# Mutating a nanobody against an HTH HARE-type domain

The target is an HTH HARE-type domain-containing protein from Bacteroidota, possibly a single domain of it.

Target sequence: MVEKREYVKRLGVFLHQNGTTMSITELADHLKRNHFKTDSGADYEGGRGTYGFISTTYDWLVAQGQQAEADSVAKAFTKPDGSYAY

Starting nanobody: QVQLVESGGGLVQPGGSLRLSCAASGITFNPVLMGWYRQAPGKQRELVARSTSGGSTNYADSVKGRFTISRDNDKSTVYLQMNSLKPEDTAVYYCNIGWLPRGGDDAGSSWGQGTQVTVSS

The predicted pose of the binder on its target:
């Protein structure tokens, strides 16, 4: 859990620093290709489970006092219509 | 150690086309970002085109509709198809990749040595 949330934090910061975004589908594919699994041991698929992962990561970062990193995560990932996924 | 080799530059007339290639070696995981930057003499390096691992792209306004970025993940290679070239496209073109290790290690970035593109009548 913490390893995955730390990775998504680092990815969100990296994407924000580079002025780009990933879609939910791209994030799921990226996590799969980098061998991350859901808590139940399944691969990430499409947008399902991935939205929840973004929002729990955001909430966790806010709870840690890491608002800037939380904001980066909130702005790094998009829905199919181009709006932010958080 | 990651190494990048650009190719495909050269001298071309306005309206012509070139295809740049950048082959990456020494990578054991999928890069997050692959892209192309350019630097003309006396100017700052600027983004031309960038692609995420999932294929989302970002282009400079000055090249939209004329340049196309693509990736071959099996060959760890990124391409830039440049059509309808203009004299203002004259620059050294640099390949850049960015990766994010799964562990706690810092993000990595590598630059190629550059390939000259000259568009001249």
């Amino acid at each position: 859990m913490v390893e995955k949330r730390e990775y998504v934090k680092r990815l969100g910061v990296f994407l924000h620093q580079n002025g780009t975004t990933m879609s939910i589908t791209e994030l799921a594919d990226h996590l799969k290709r980098n061998h991350f699994k859901t808590d139940s041991g399944a691969d990430y698929e499409g947008g399902r489970g991935t939205y929840g992962f973004i929002s729990t990561t955001y909430d966790w970062l806010v709870a840690q006092g890491q608002q800037a990193e939380a904001d980066s995560v909130a702005k790094a990932f998009t829905k199919p219509d181009g709006s932010y996924a958080y | 150690q990651v190494q990048l080799v650009e190719s495909g530059g050269g001298l071309v007339q306005p309206g012509g086309s070139l295809r740049l290639s950048c082959a990456a070696s020494g990578i054991t995981f999928n890069p997050v970002l692959m892209g192309w930057y350019r630097q003309a003499p006396g100017k700052q390096r600027e983004l031309v085109a960038r692609s995420t691992s999932g294929g989302s792209t970002n282009y400079a306004d000055s090249v939209k509709g004329r340049f196309t970025i693509s990736r071959d993940n099996d060959k760890s290679t990124v391409y830039l198809q440049m059509n309808s070239l203009k004299p203002e496209d004259t620059a050294v073109y640099y390949c850049n990749i960015g990766w994010l290790p799964r562990g706690g290690d810092d993000a990595g970035s590598s630059w190629g040595q550059g390939t000259q593109v000259t568009v001249s009548s």

The site on the target is mostly helical. It runs from E3, Y7 and R10 through hydrophobic L11, F14 and L15 to N18, continues along E26 to N34, and includes loop residues such as T20 and F36. Numbering is sequential along each chain, not an antibody scheme.

All structures and binding effects here are model predictions, so experiments might show something different. Each candidate is made from the reference, the best design so far, and compared with it.

## V32->I

With V32->I in place, the binder appears to match the reference in predicted affinity. In CDR1, valine rests against target L11 and F14. The larger isoleucine keeps target F14 but trades L11 for H30, plausibly an even exchange. The starting design remains the reference.

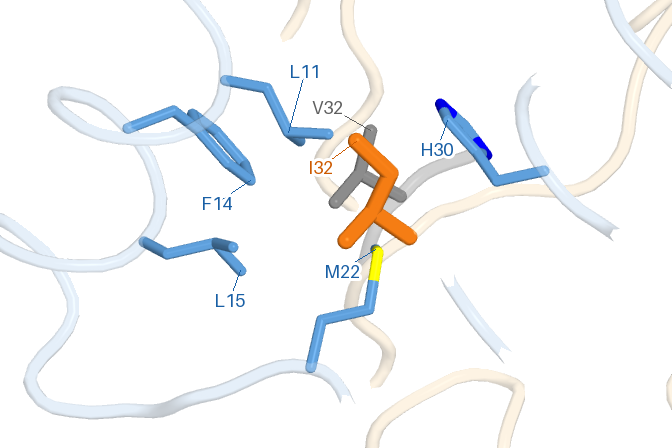
V32->I, with the old side chain gray, the new one orange, and target residues including L11, F14 and H30 blue. These views use one predicted model apiece and draw its polar contacts as dashes; a bond that most other predictions lack is treated as absent in the text.

## N30->S

In silico, the N30->S variant's affinity is on par with the reference. Asparagine and serine both lie against target R33, suggesting that a smaller polar side chain suffices at this CDR1 position. The mutation is not kept.

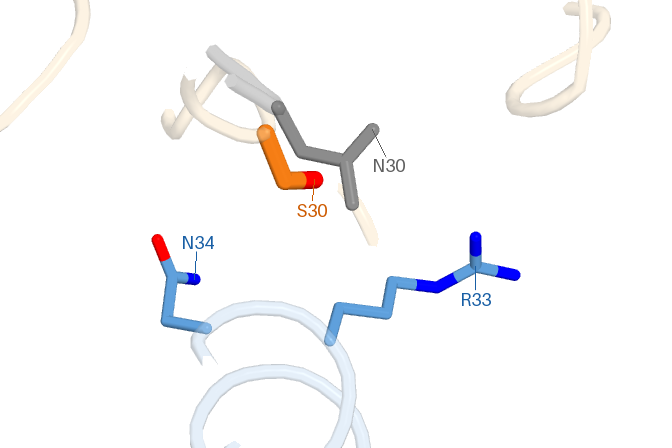
N30->S beside target R33 and N34.

## N30->S + V32->I

As a result of N30->S + V32->I, predicted affinity is neither gained nor lost. Serine adds a hydrogen bond to target R33, while isoleucine again exchanges target L11 for H30. The extra bond brings no evident benefit, and the reference stands.

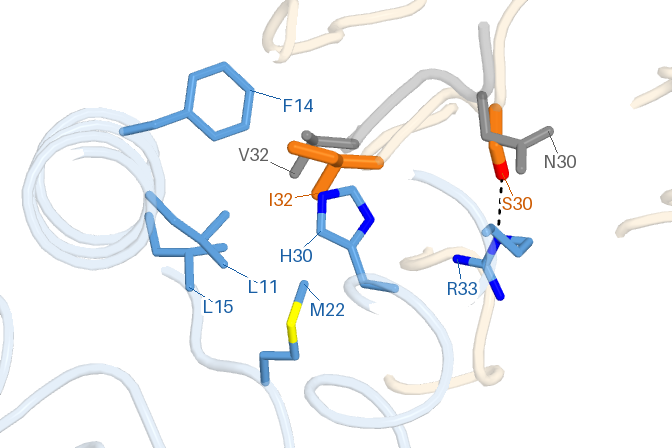
N30->S + V32->I near target L11, F14, H30 and R33.

## G54->Y + R102->Y

If the binder is given G54->Y + R102->Y, it is expected to bind worse, so the pair is dropped. In the reference, G54 in CDR2 only grazes target E26. R102 in CDR3 forms a salt bridge with target E3, hydrogen-bonds to the target's H35 backbone and leans on its F36.

The candidate cannot be placed reliably on the target. Lost charge pairing or added bulk in CDR2 could be responsible.

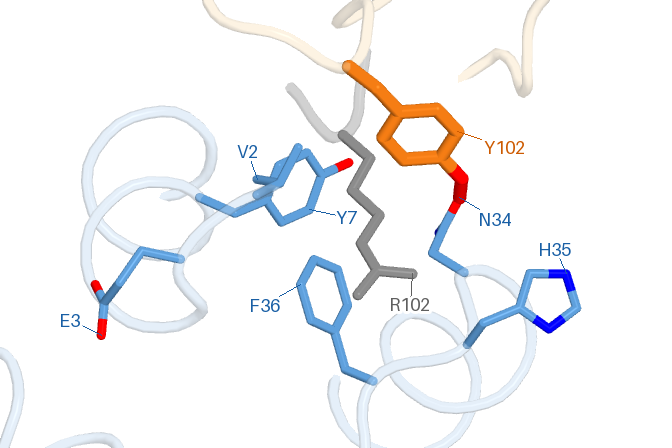
R102->Y near target E3, H35 and F36.

## G54->S + G103->D

The change is G54->S + G103->D, and the predicted hold on the target is looser. Binder G54 lies by target E26, and the backbone of G103 in CDR3 hydrogen-bonds to target R10. The new contacts are uncertain. Glycine allows backbone shapes that other residues resist, so either replacement might strain its loop. Neither is kept.

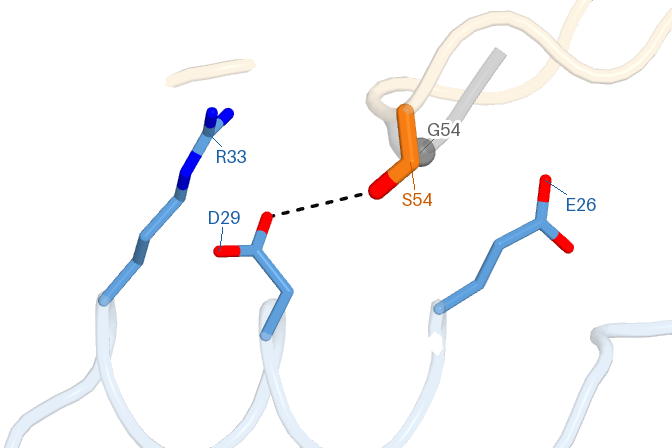
G54->S near target E26, D29 and R33.

## L33->H

Under L33->H, modelled binding is severely impaired. This CDR1 leucine sits against target F14 and N18, whereas the histidine variant has no dependable binding geometry. A polar ring is probably a poor substitute for hydrocarbon beside the target's phenylalanine. Leucine stays.

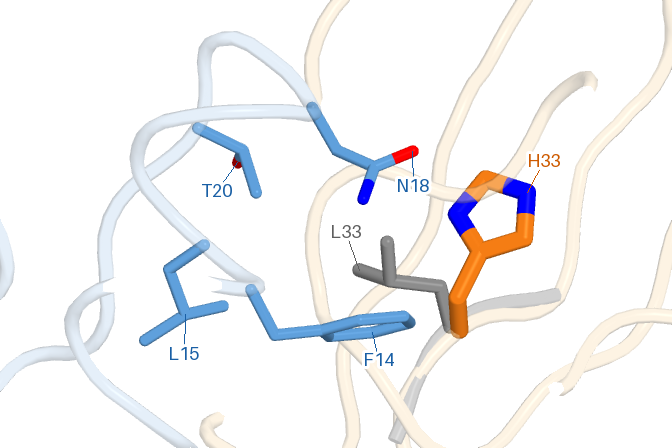
L33->H, laid onto the reference pose, with target F14, L15, N18 and T20.

## L100->F

With L100->F in place, the binder is predicted to underperform the reference. The CDR3 leucine nestles among target Y7, R10 and L11. No trustworthy placement emerges for the candidate, but a large, rigid ring may fit that space poorly. The mutation is discarded.

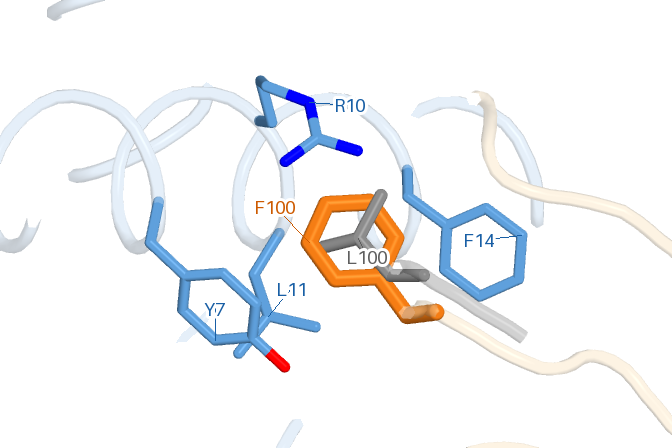
L100->F among target Y7, R10, L11 and F14.

## L100->V

The L100->V variant's computed affinity is level with the reference. Valine keeps leucine's partners, reaches target F14 and adds a backbone hydrogen bond to target Y7, while binder G103 loses its bond to target R10. The position seems to accept a smaller aliphatic group more readily than an aromatic one. The reference is unchanged.

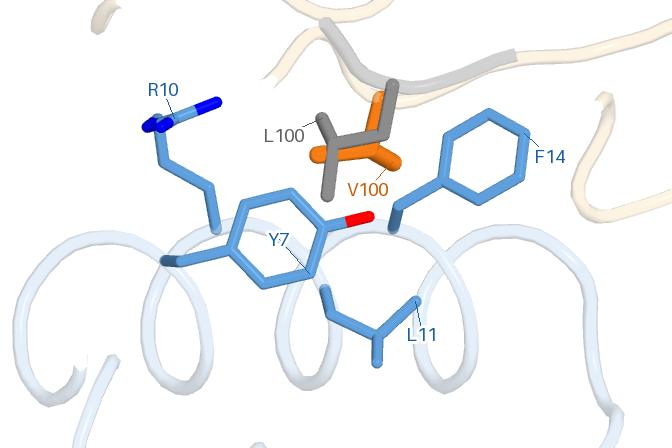
L100->V among target Y7, R10, L11 and F14.

## L33->F + S53->G

As a result of L33->F + S53->G, the binder gains predicted affinity. Phenylalanine retains leucine's contacts with target F14 and N18. In CDR2, serine only skims target M22 and H30, and glycine instead skims target E26. Binder V32 now reaches target L15, while binder G103 loses its bond to target R10.

A broader nonpolar face may cover target F14 better, or glycine may let CDR2 settle, but their contributions cannot be separated. This candidate becomes the reference.

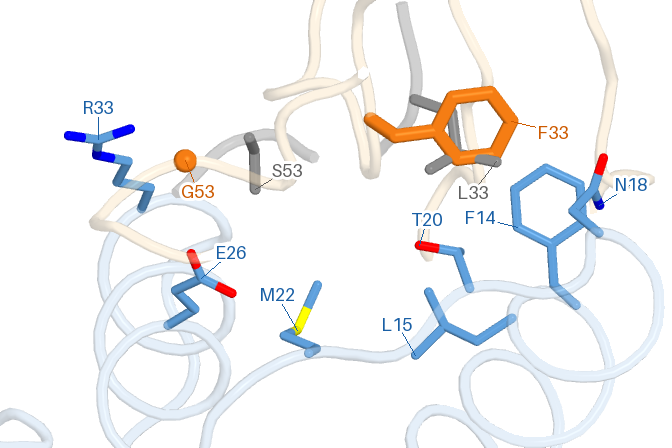
L33->F + S53->G near target F14, N18, M22 and E26.

## P31->A + L100->H

Given P31->A + L100->H, the binder is expected to bind far worse, and the reference stands. The CDR1 proline makes little contact with target H30, while the leucine fits against target Y7, R10 and L11. Where their replacements sit is unresolved. Removing proline may loosen CDR1, and histidine may be too polar or wrongly shaped for the leucine's place.

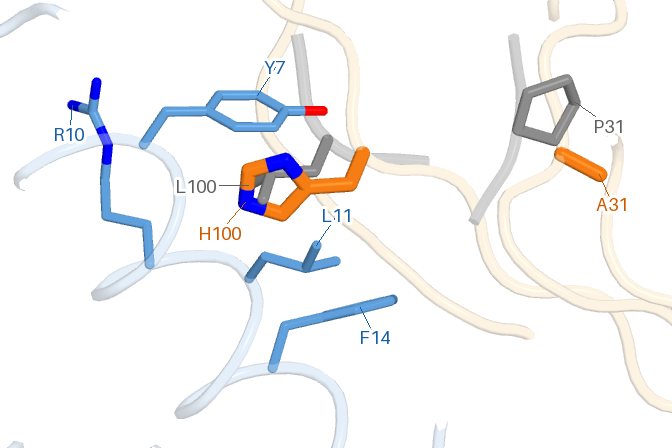
P31->A + L100->H with target Y7, R10, L11 and F14.

## V32->I

The mutation is V32->I, now beside binder F33, and the modelled hold is looser. Isoleucine keeps valine's contacts with target L11, F14 and L15 and adds target M22 and H30. However, binder S56 loses its hydrogen bonds to target E26. The added bulk may nudge CDR2 away, so more contact need not mean a better fit. Valine stays.

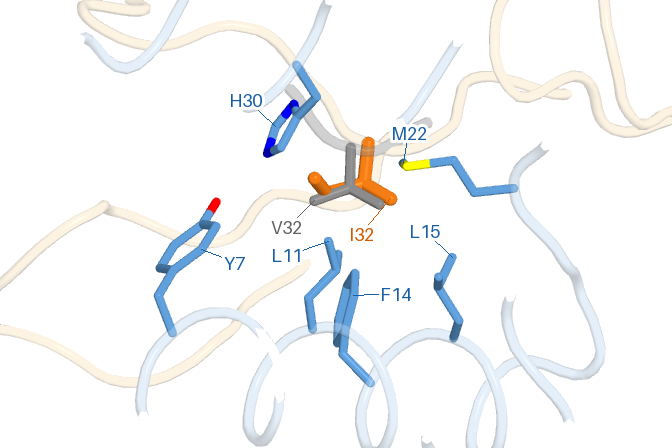
V32->I among target L11, F14, L15, M22 and H30.

## G98->K

Under G98->K, predicted binding is improved. Glycine in CDR3 scarcely reaches target F14, whereas lysine lies against it. Lysine's long hydrocarbon stem and positive tip can both suit an aromatic ring, which may explain the gain.

CDR1 also engages further: its T28 and N30 hydrogen-bond to target H35 and H30 respectively, and its F33 meets target T20. Binder V32 releases target L15, and binder S56 and L100 lose backbone bonds. This candidate is the new reference.

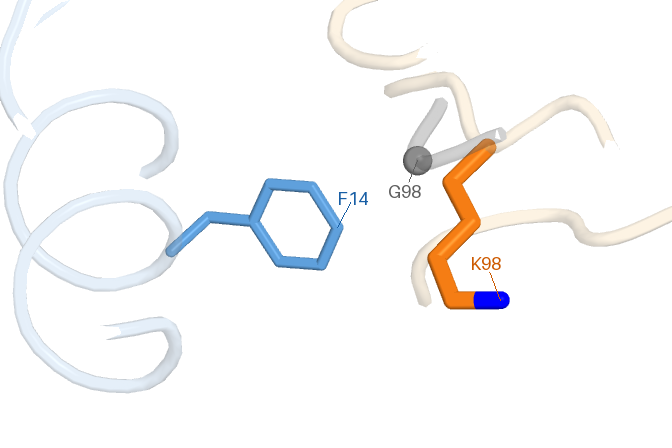
G98->K beside target F14.

## V32->I

With V32->I added to the lysine-bearing design, the modelled binder underperforms the reference. Both side chains touch target L11 and F14, so the contacts do not explain the decline. The mutation is left out.

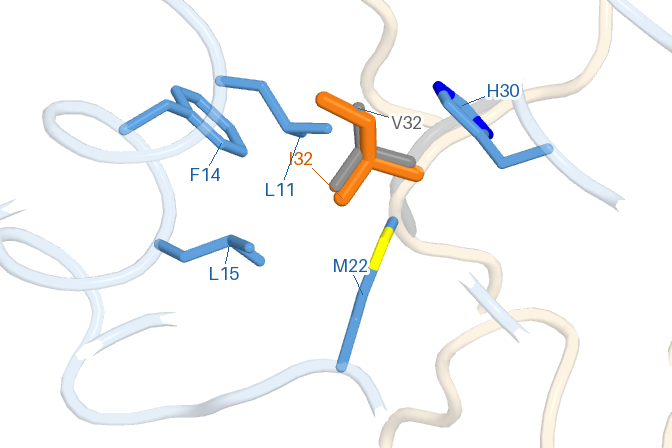
V32->I near target L11, F14 and L15.

## N30->S + G104->Q

In silico, the N30->S + G104->Q variant's affinity improves over the reference. Serine gives up asparagine's hydrogen bond to target H30 but keeps the contacts with target R33 and N34. In CDR3, glycine only brushes target R10, while glutamine bonds to it through its backbone. Binder D105 loses its own bond to that arginine, and binder R102 its bond to target H35.

The earlier neutral result for N30->S hints that glutamine matters, but it comes from a different reference, so the credit remains open. Both mutations are carried forward.

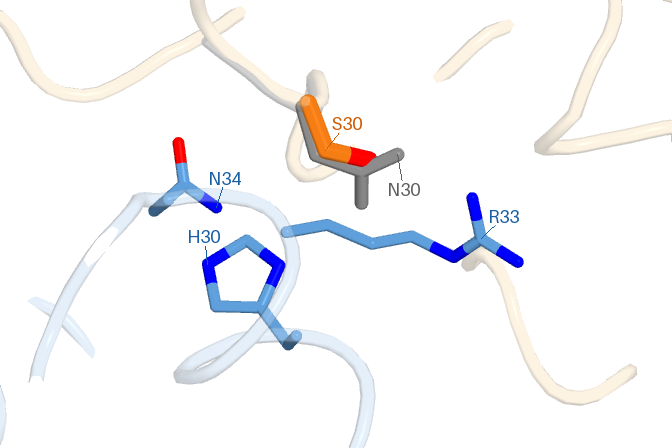
N30->S beside target H30, R33 and N34.

## R102->D

As a result of R102->D, computed affinity is essentially unchanged. Arginine's salt bridge with target E3 and contacts with target N34 and F36 give way to a contact with target V2. Binder G53 also loses its backbone bond to target E26. Tolerance of a charge reversal suggests that the salt bridge contributes little, perhaps because water competes for it. The reference keeps arginine.

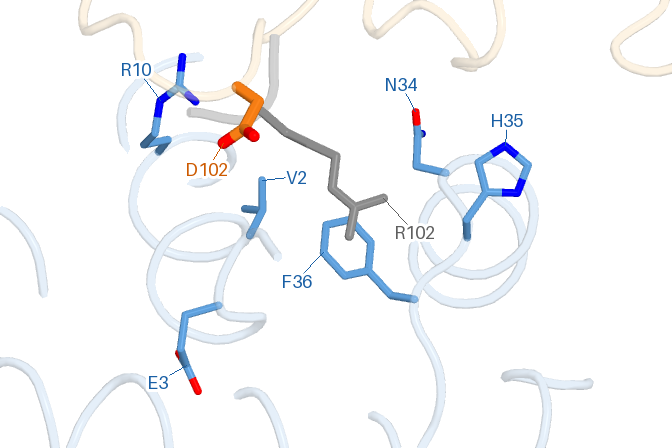
R102->D near target V2, E3, N34 and F36.

## V32->I + D105->N

If the binder is given V32->I + D105->N, it is predicted to bind far worse. Its residue 32 still meets target L11 and F14, and residue 105 in CDR3 remains at the fringe of target R10. Binder R102 regains its bond to target H35, but CDR2 loses hydrogen bonds from R50 to target N18 and from G53 to target E26. Those losses may underlie the drop. Neither mutation is kept.

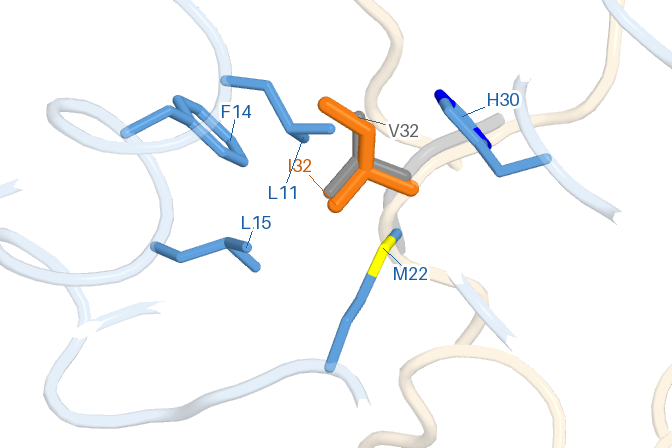
V32->I with target L11, F14, M22 and H30.

## V32->I

The change is V32->I alone, and the predicted hold is far looser, so a large drop does not require D105->N. Contacts with target L11 and F14 persist, but binder R50 again loses a hydrogen bond to target N18. Isoleucine is neutral in the starting design, so the accumulated mutations may leave less room to absorb an extra methyl group. Valine stays.

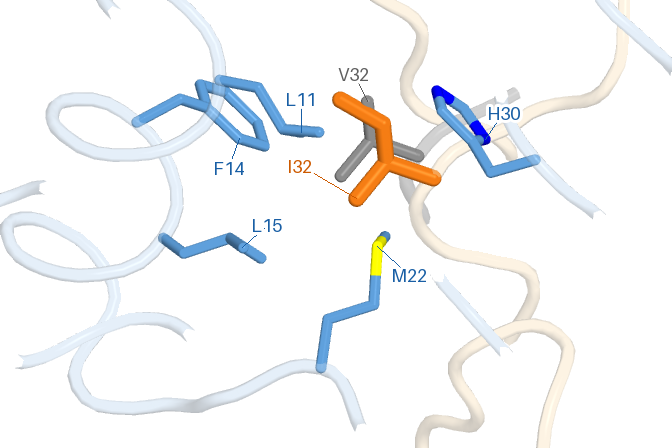
V32->I among target L11, F14, L15 and H30.

## The final design: N30->S + L33->F + S53->G + G98->K + G104->Q

The best design overall is predicted to bind far better than the start, with a confidently modelled interface.

Final sequence: QVQLVESGGGLVQPGGSLRLSCAASGITFSPVFMGWYRQAPGKQRELVARSTGGGSTNYADSVKGRFTISRDNDKSTVYLQMNSLKPEDTAVYYCNIKWLPRGQDDAGSSWGQGTQVTVSS

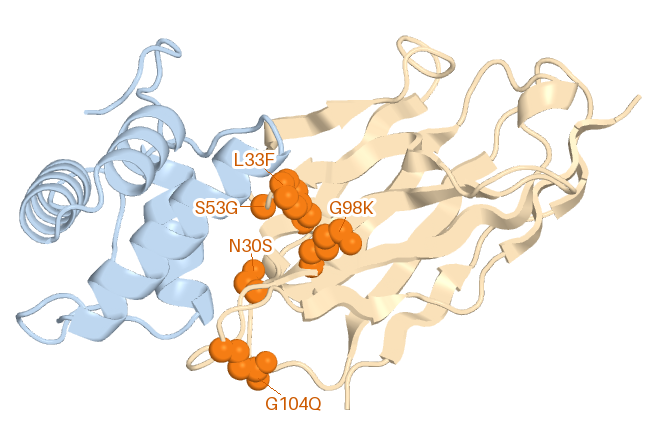
The final complex, with the target pale blue, the binder pale orange and side chains that differ from the start as orange spheres.

## What this target wants from a binder

The predictions favor surrounding target F14 with binder V32, F33, K98, L100 and A107. That means compact valine at 32, a sizeable nonpolar group at 33, lysine's long reach at 98, and an aliphatic residue at 100, which also meets target Y7, R10 and L11.

Polar contacts border this patch. Binder R50 bonds to target N18, binder T52 and the glycines at 53 and 54 to target E26, and the CDR3 backbone at 101 and 104 to target R10. Binder S30 and framework N73 and D74 meet target R33, the aspartate through a salt bridge. A small polar residue suits binder position 30, and 102 tolerates either charge.

The predictions disfavor histidine at binder position 33, aromatic rings at 100, and isoleucine at 32 once the surrounding positions have changed. Replacing binder P31, G54 or G103 also calls for caution, although that evidence comes only from paired mutations.